# Changes to a nanobody designed against cysteine proteinase inhibitor 6

The target is cysteine proteinase inhibitor 6 from Phtheirospermum japonicum.

Target sequence: MYSFQAAASSAAVPGDFQPIKNLTDPSVVKIAKFAVAAHNKQPKATKLELDRIIGGRVRVADGFTYRLTISTTGKSSITKKIEIYSASVFQKLGGKVLKLISFQKNFKN

Starting nanobody, numbered sequentially along the chain: QVQLVESGGGLVQAGGSLRLSCAASGFTFSPFLMAWYRQAPGKEREWVAAILVDVGITKYADSVKGRFTISRDNAKNTVYLQMNSLKPEDTAVYYCYVLSGGDYWGQGTQVTVSA

Predicted complex (target, then binder):
Amino acid sequence: MYSFQAAASSAAVPGDFQPIKNLTDPSVVKIAKFAVAAHNKQPKATKLELDRIIGGRVRVADGFTYRLTISTTGKSSITKKIEIYSASVFQKLGGKVLKLISFQKNFKN
Amino acid sequence: QVQLVESGGGLVQAGGSLRLSCAASGFTFSPFLMAWYRQAPGKEREWVAAILVDVGITKYADSVKGRFTISRDNAKNTVYLQMNSLKPEDTAVYYCYVLSGGDYWGQGTQVTVSA
Repeated sequence: MYSFQAAASSAAVPGDFQPIKNLTDPSVVKIAKFAVAAHNKQPKATKLELDRIIGGRVRVADGFTYRLTISTTGKSSITKKIEIYSASVFQKLGGKVLKLISFQKNFKN
Repeated sequence: QVQLVESGGGLVQAGGSLRLSCAASGFTFSPFLMAWYRQAPGKEREWVAAILVDVGITKYADSVKGRFTISRDNAKNTVYLQMNSLKPEDTAVYYCYVLSGGDYWGQGTQVTVSA
């Protein structure tokens, strides 16, 4: 059983965001892996491994904005403590440019 | 190997209609998203319409809402753009786009709307 903080009922995603039904879709998995990798490259970041994608939404316009809820473990953790993060990633039109917008830890109530 | 083949472009008078098709093949995974973009001379490529395949939800740019309809053939990886009430400002090269593990672009089809 993983811990999840109460932010799940926070303000509704704007009307342009749609739920992602297939969280195992390779296009979605690629975004989640990018988010963790980009977080890990930041100075003094606690190094994480992606555990799984819990949920997500996507906005389609002149690029793609993903808002994902993911579970992670620490890279050096022997006991594999699970932590929950909210990640927002922009994928530029043309496909090759990804940008991490935010990566924030969610806290269990 | 992935191939996207657009068709249906051409010259049409203002107020007329065209239907674009994009036949998509060679994907290892089912498409996550299929879309149309366009690029007018001297402008950046802009999004026109999209369909989120797994939920069947369609989205449109404000400039085309009510005039354009995106649809998909469920039996084939073919996406359509029905363009009605065409205006000279709709003149552009229209590109098919597919997101399926990677992202893929068609070669484009010219749409020219004369006054």

All structures and binding outcomes described here are model predictions, not measurements.

## G102F

Against the parent (the best design so far), G102F is predicted to leave binding essentially unchanged. Gly102, in the binder's CDR3, only grazes Lys30 on the target's helix. The phenylalanine finds no lasting contact, so its ring appears to add nothing beside this charged residue. The parent is kept.

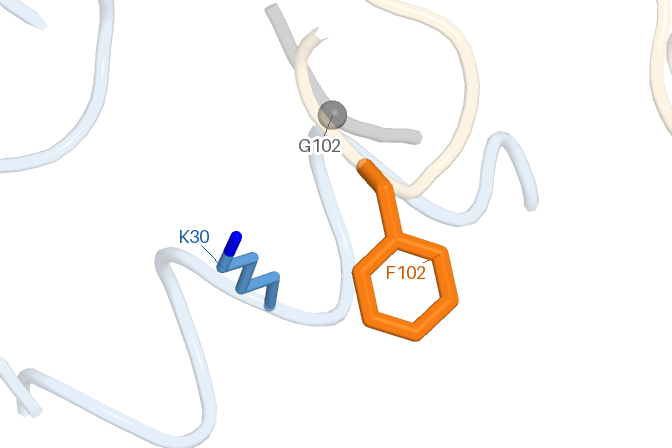
G102F near target Lys30, with the old side chain gray, the new one orange and target residues blue. Here and below, any dashes link polar atoms that lie close in one sampled model; only those that persist from model to model count as bonds in the text.

## F32P/L99F

The modeled complex suggests that F32P/L99F loosens binding. In the parent, Phe32 of CDR1 lies against target Ile20, Asp25, Ser27 and Val28, around the start of the helix, and Leu99 of CDR3 touches Ser27. The mutant cannot be placed with confidence. Losing the broad ring at position 32 is a plausible cause, but this pair cannot separate the two changes. Neither is kept.

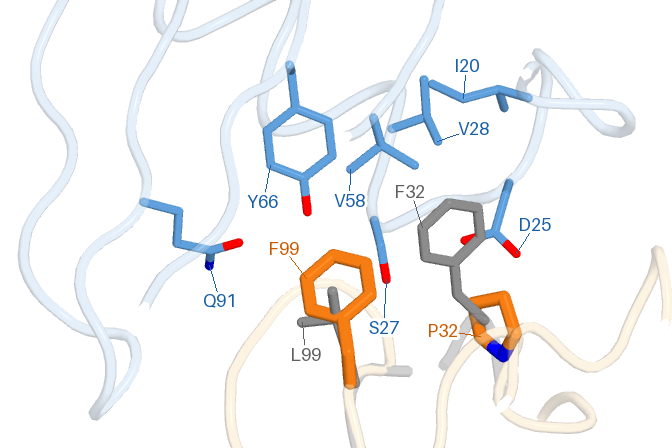
F32P/L99F laid onto the parent's pose, near target Ile20, Ser27, Val28 and Gln91.

## F32V

Once F32V is introduced, the nanobody is predicted to become a weaker binder. It again has no reliable pose. Valine is hydrophobic but probably too short to span the surface from target Ile20 to Val28, which suggests that size and shape matter here. Phe32 stays.

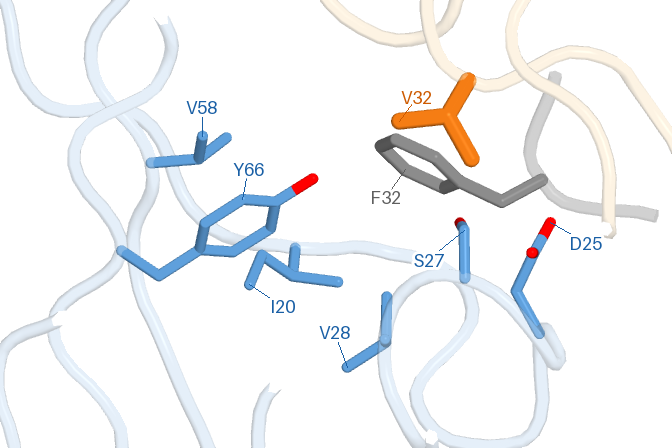
F32V beside target Ile20, Asp25, Ser27 and Val28.

## G102D

Predicted binding improves after G102D. Where glycine hardly reached target Lys30, the aspartate forms a salt bridge with it. Since phenylalanine made no difference here, the gain probably comes from complementary charge rather than from simply adding a side chain. This mutant becomes the parent.

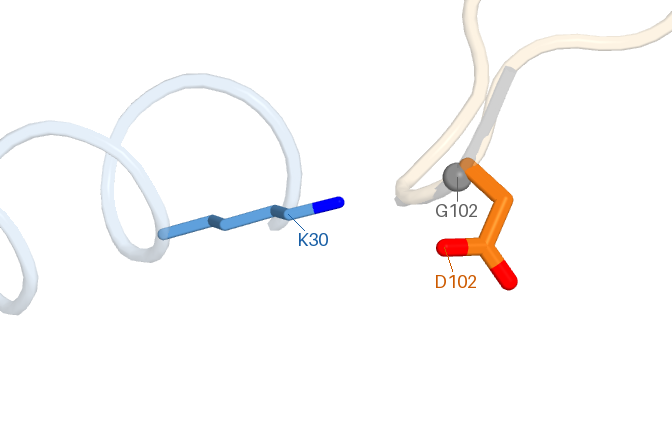
G102D beside target Lys30.

## Y97H/D103Y

The CDR3 pair Y97H/D103Y seems to hurt binding in the model. Binder Tyr97 rests on Phe64 in a target strand, a contact that the smaller, more polar histidine does not hold. At position 103, a hydrogen bond to the backbone of target Gly94 gives way to tyrosine packing against Gln91 and Gly95. Binder Gly101 also gains a backbone hydrogen bond to target Lys30. The losses apparently outweigh the gains, though neither change is isolated, and both are dropped.

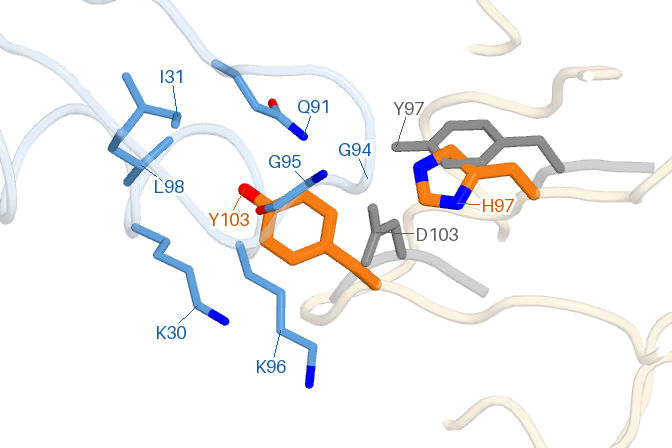
Y97H/D103Y near target Lys30, Gln91, Gly94 and Gly95.

## K59Y

Relative to the parent, K59Y is predicted to yield a poorer binder. Lys59, in CDR2, forms a salt bridge with target Asp16 and leans on Gln18. Tyrosine retains Gln18 and reaches Val60 but cannot pair with the acid. In this parent, the added packing seemingly fails to repay that loss, and Lys59 stays.

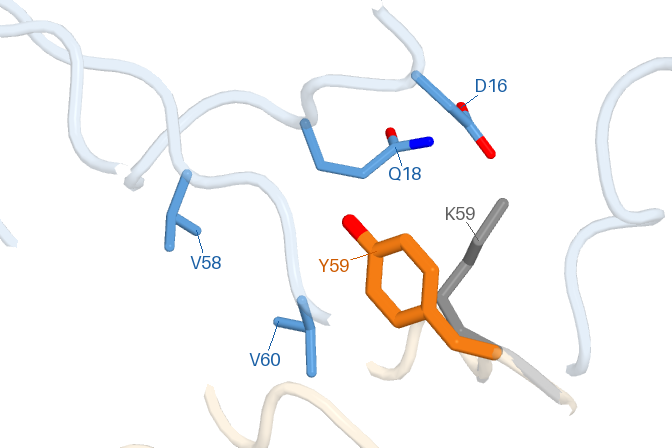
K59Y near target Asp16, Gln18 and Val60, with the parent laid onto the mutant's pose.

## L99F in the G102D parent

Modeling suggests that L99F loosens binding to the target. Binder Leu99 touches only target Ser27, whereas phenylalanine also reaches Lys30 and Gln91, and binder Asp103 picks up target Gly95. These broader contacts do not explain the decline. The change is not kept.

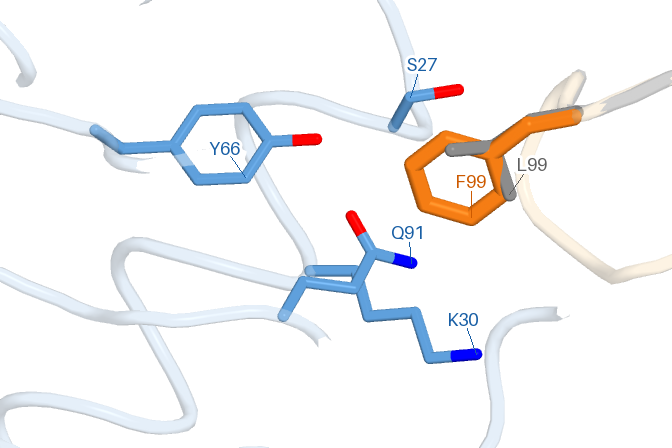
L99F near target Ser27, Lys30 and Gln91, with the parent laid onto the mutant's pose.

## L99P

With L99P introduced, the nanobody is expected to bind far more weakly. No dependable pose emerges to compare with leucine's contact at target Ser27. Proline restricts the backbone and removes an amide hydrogen, so it may distort the stretch of CDR3 that presents Gly101 and Asp102 to the helix. The parent stands.

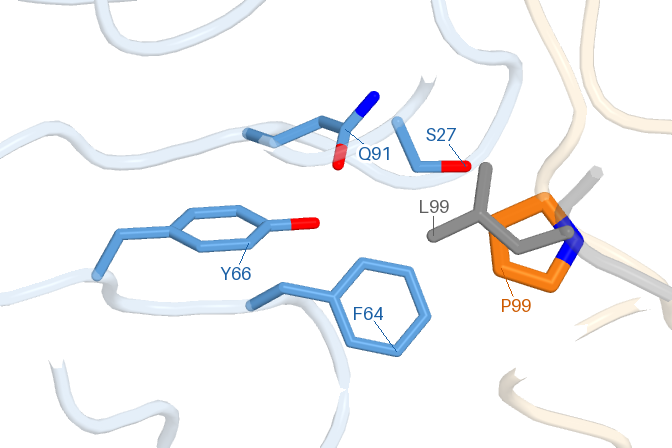
L99P laid onto the parent's pose, near target Ser27, Phe64, Tyr66 and Gln91.

## L33R

Computed binding falls sharply after L33R. Leu33, in CDR1, sits against target Phe64, and the mutant's placement is uncertain. A long, charged arginine is probably costly to bury against this hydrophobic part of the target's sheet. It is discarded.

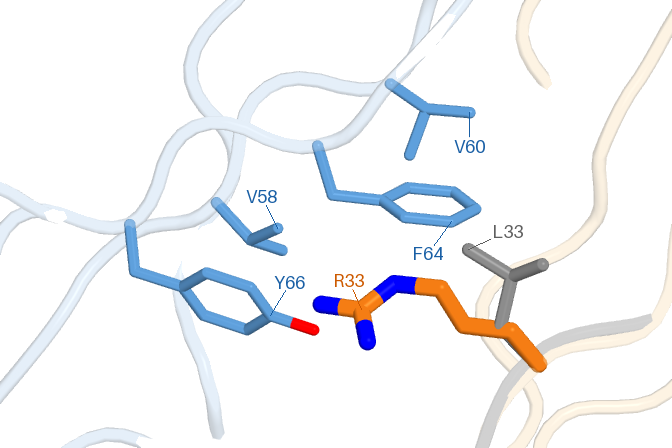
L33R laid onto the parent's pose, near target Val58, Val60, Phe64 and Tyr66.

## L33I

L33I appears to help binding in the model. Isoleucine contacts target Phe64 just as leucine does. Elsewhere, binder Lys59 gains a hydrogen bond to the backbone of target Gly15, while binder Leu52 loses target Val58. The branched side chain may seat the binder a little differently while keeping the site nonpolar, but the contacts offer no clear cause. L33I joins G102D in the parent.

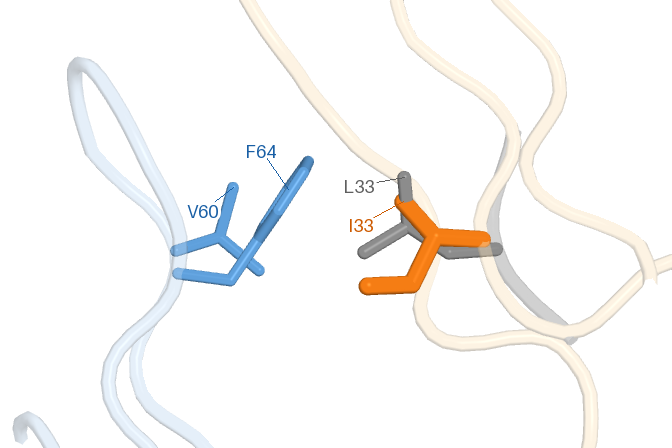
L33I beside target Val60 and Phe64.

## F29S

Compared with the parent, F29S is predicted to leave binding about the same. Phe29, in CDR1, rests on Pro26 of the target's helix, which serine scarcely reaches. That ring contact therefore seems to contribute little. With no gain, the parent is retained.

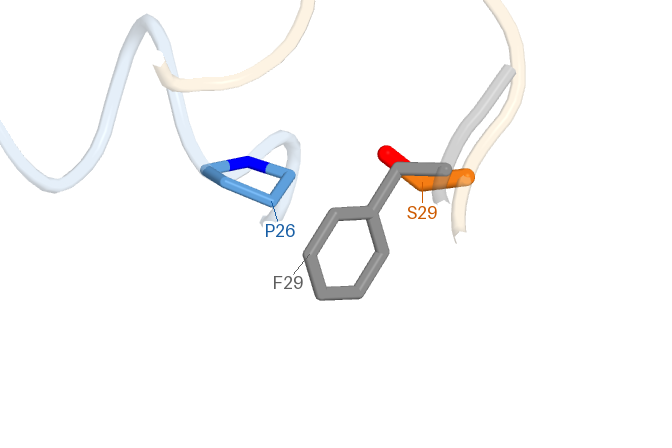
F29S beside target Pro26.

## F32Y

The modeled complex indicates that F32Y weakens binding. Tyrosine preserves the contacts with target Asp25, Ser27 and Val28 but loses Ile20. Its hydroxyl may be poorly accommodated near that nonpolar side chain, so even a close aromatic relative falls short. Phe32 stays.

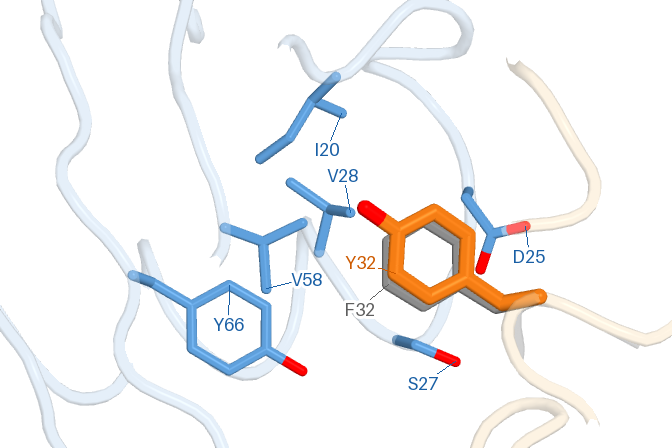
F32Y beside target Ile20, Asp25, Ser27 and Val28.

## F32L/L99E

Once F32L/L99E is introduced, the nanobody becomes a much weaker binder in the prediction. Its pose is unreliable. The mutant gives up the ring at position 32 and puts a charge at position 99, where leucine now touches target Phe64 as well as Ser27. Either change could be responsible, and neither is kept.

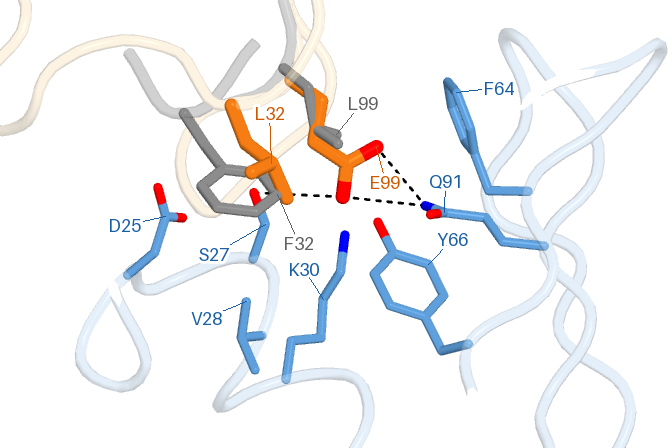
F32L/L99E near target Asp25, Ser27, Val28 and Phe64.

## L99F in the L33I/G102D parent

Predicted binding is improved after L99F in this parent. Phenylalanine gives up target Phe64, keeps Ser27 and adds Lys30, Ile31 and Gln91. In CDR2, binder Asp54 gains target Ile20, and binder Val55 gains Gln18. Binder Trp47 and Lys59 lose hydrogen bonds involving target Asp62 and Gly15, respectively, and binder Ala50 leaves Val60.

The same change was unfavorable with Leu33, when the ring did not reach target Ile31. Ile33 may permit a fit that brings it onto this hydrophobic helix residue. L99F is carried forward.

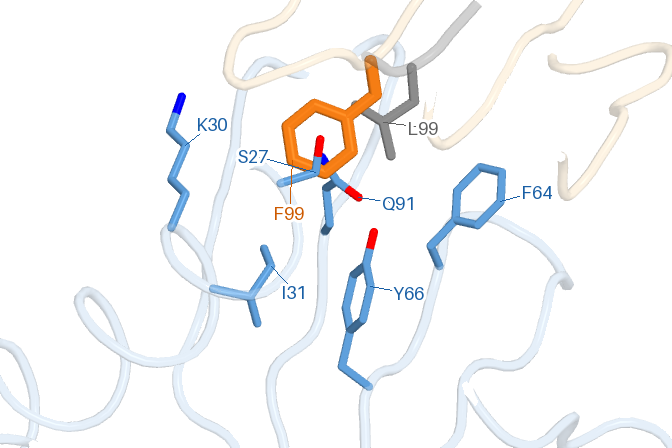
L99F near target Ser27, Lys30, Ile31, Phe64 and Gln91.

## K59Y/D103W

In the model, K59Y/D103W seems to help binding. Binder Asp103 only brushes target Gln91, whereas tryptophan spreads across Lys30, Gln91, Gly94, Gly95 and Leu98. Tyr59 retains target Val60 but gives up the salt bridge to Asp16. Binder Trp47, Leu52 and Val55 gain target Asp62, Val58 and Lys21, respectively. Trp47 and Leu52 lose Val60, and binder Tyr37 loses Leu93.

The large indole is a plausible source of the gain, since K59Y alone was unfavorable in an earlier parent, but D103W is not tested separately. Both changes are carried forward.

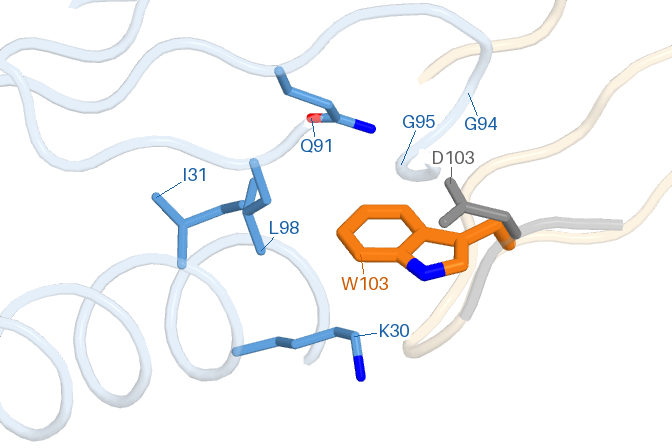
D103W among target Lys30, Gln91, Gly94, Gly95 and Leu98.

## F29S/Y97R

Against the parent, F29S/Y97R is predicted to give a far poorer binder. In the parent, Phe29 touches target Pro26, while Tyr97 packs against Phe64 and Gly94 and hydrogen bonds to Gln91 and the Gly94 backbone. The mutant has no trustworthy pose. Because F29S alone was neutral in an earlier parent, losing the tyrosine is the likelier cause. Neither change is kept.

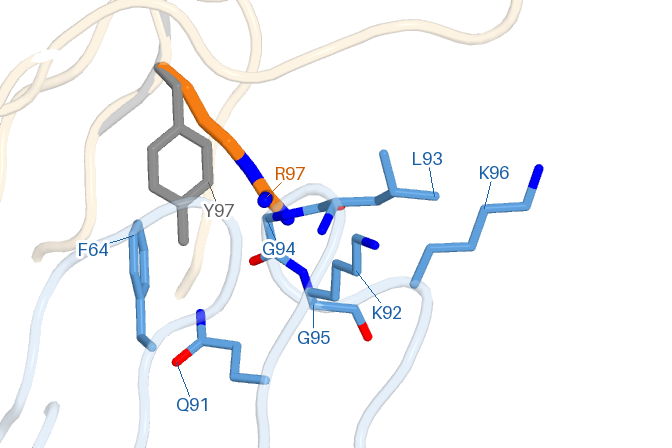
Y97R laid onto the parent's pose, near target Phe64, Gln91 and Gly94.

## Final design and what the target favors

The best design carries L33I/K59Y/L99F/G102D/D103W. It has a confidently modeled interface and is predicted to bind far better than the starting nanobody.

Final sequence: QVQLVESGGGLVQAGGSLRLSCAASGFTFSPFIMAWYRQAPGKEREWVAAILVDVGITYYADSVKGRFTISRDNAKNTVYLQMNSLKPEDTAVYYCYVFSGDWYWGQGTQVTVSA

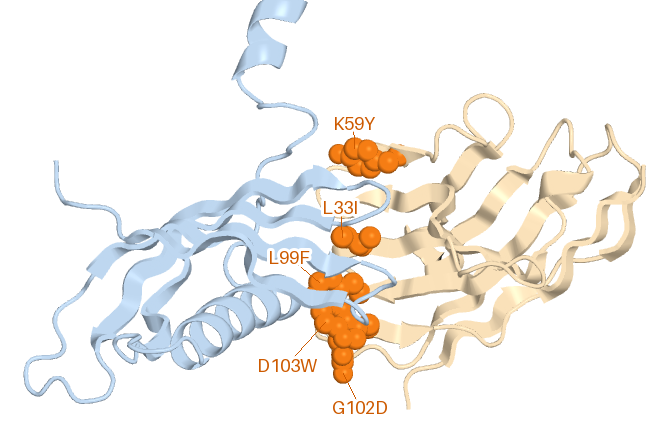
The final complex, with the target pale blue, the binder pale orange and side chains that differ from the start as orange spheres.

Along the target's helix, the predictions favor phenylalanine at binder position 32, covering Ile20 and Val28, and aspartate at 102, paired with Lys30. Phenylalanine at 99 reaches Ser27 and Ile31, but is favored only once Ile33 is present.

Against target Phe64, they favor a branched hydrophobic residue at binder position 33 and tyrosine at 97, whose hydroxyl can also make hydrogen bonds. Tryptophan at 103 covers the surface from Lys30 to Gly94 and Leu98, although its benefit is seen only together with Tyr59. The binder's CDR2 and framework tryptophans supply further contacts, while Phe29 appears dispensable.

The predictions argue against shrinking Phe32 or adding a hydroxyl to it, against arginine at 33 and against proline at 99. Paired changes also suggest avoiding charge at 99 and keeping Tyr97. More contacts do not always mean better predicted binding, and a change that fails in one parent can succeed in another.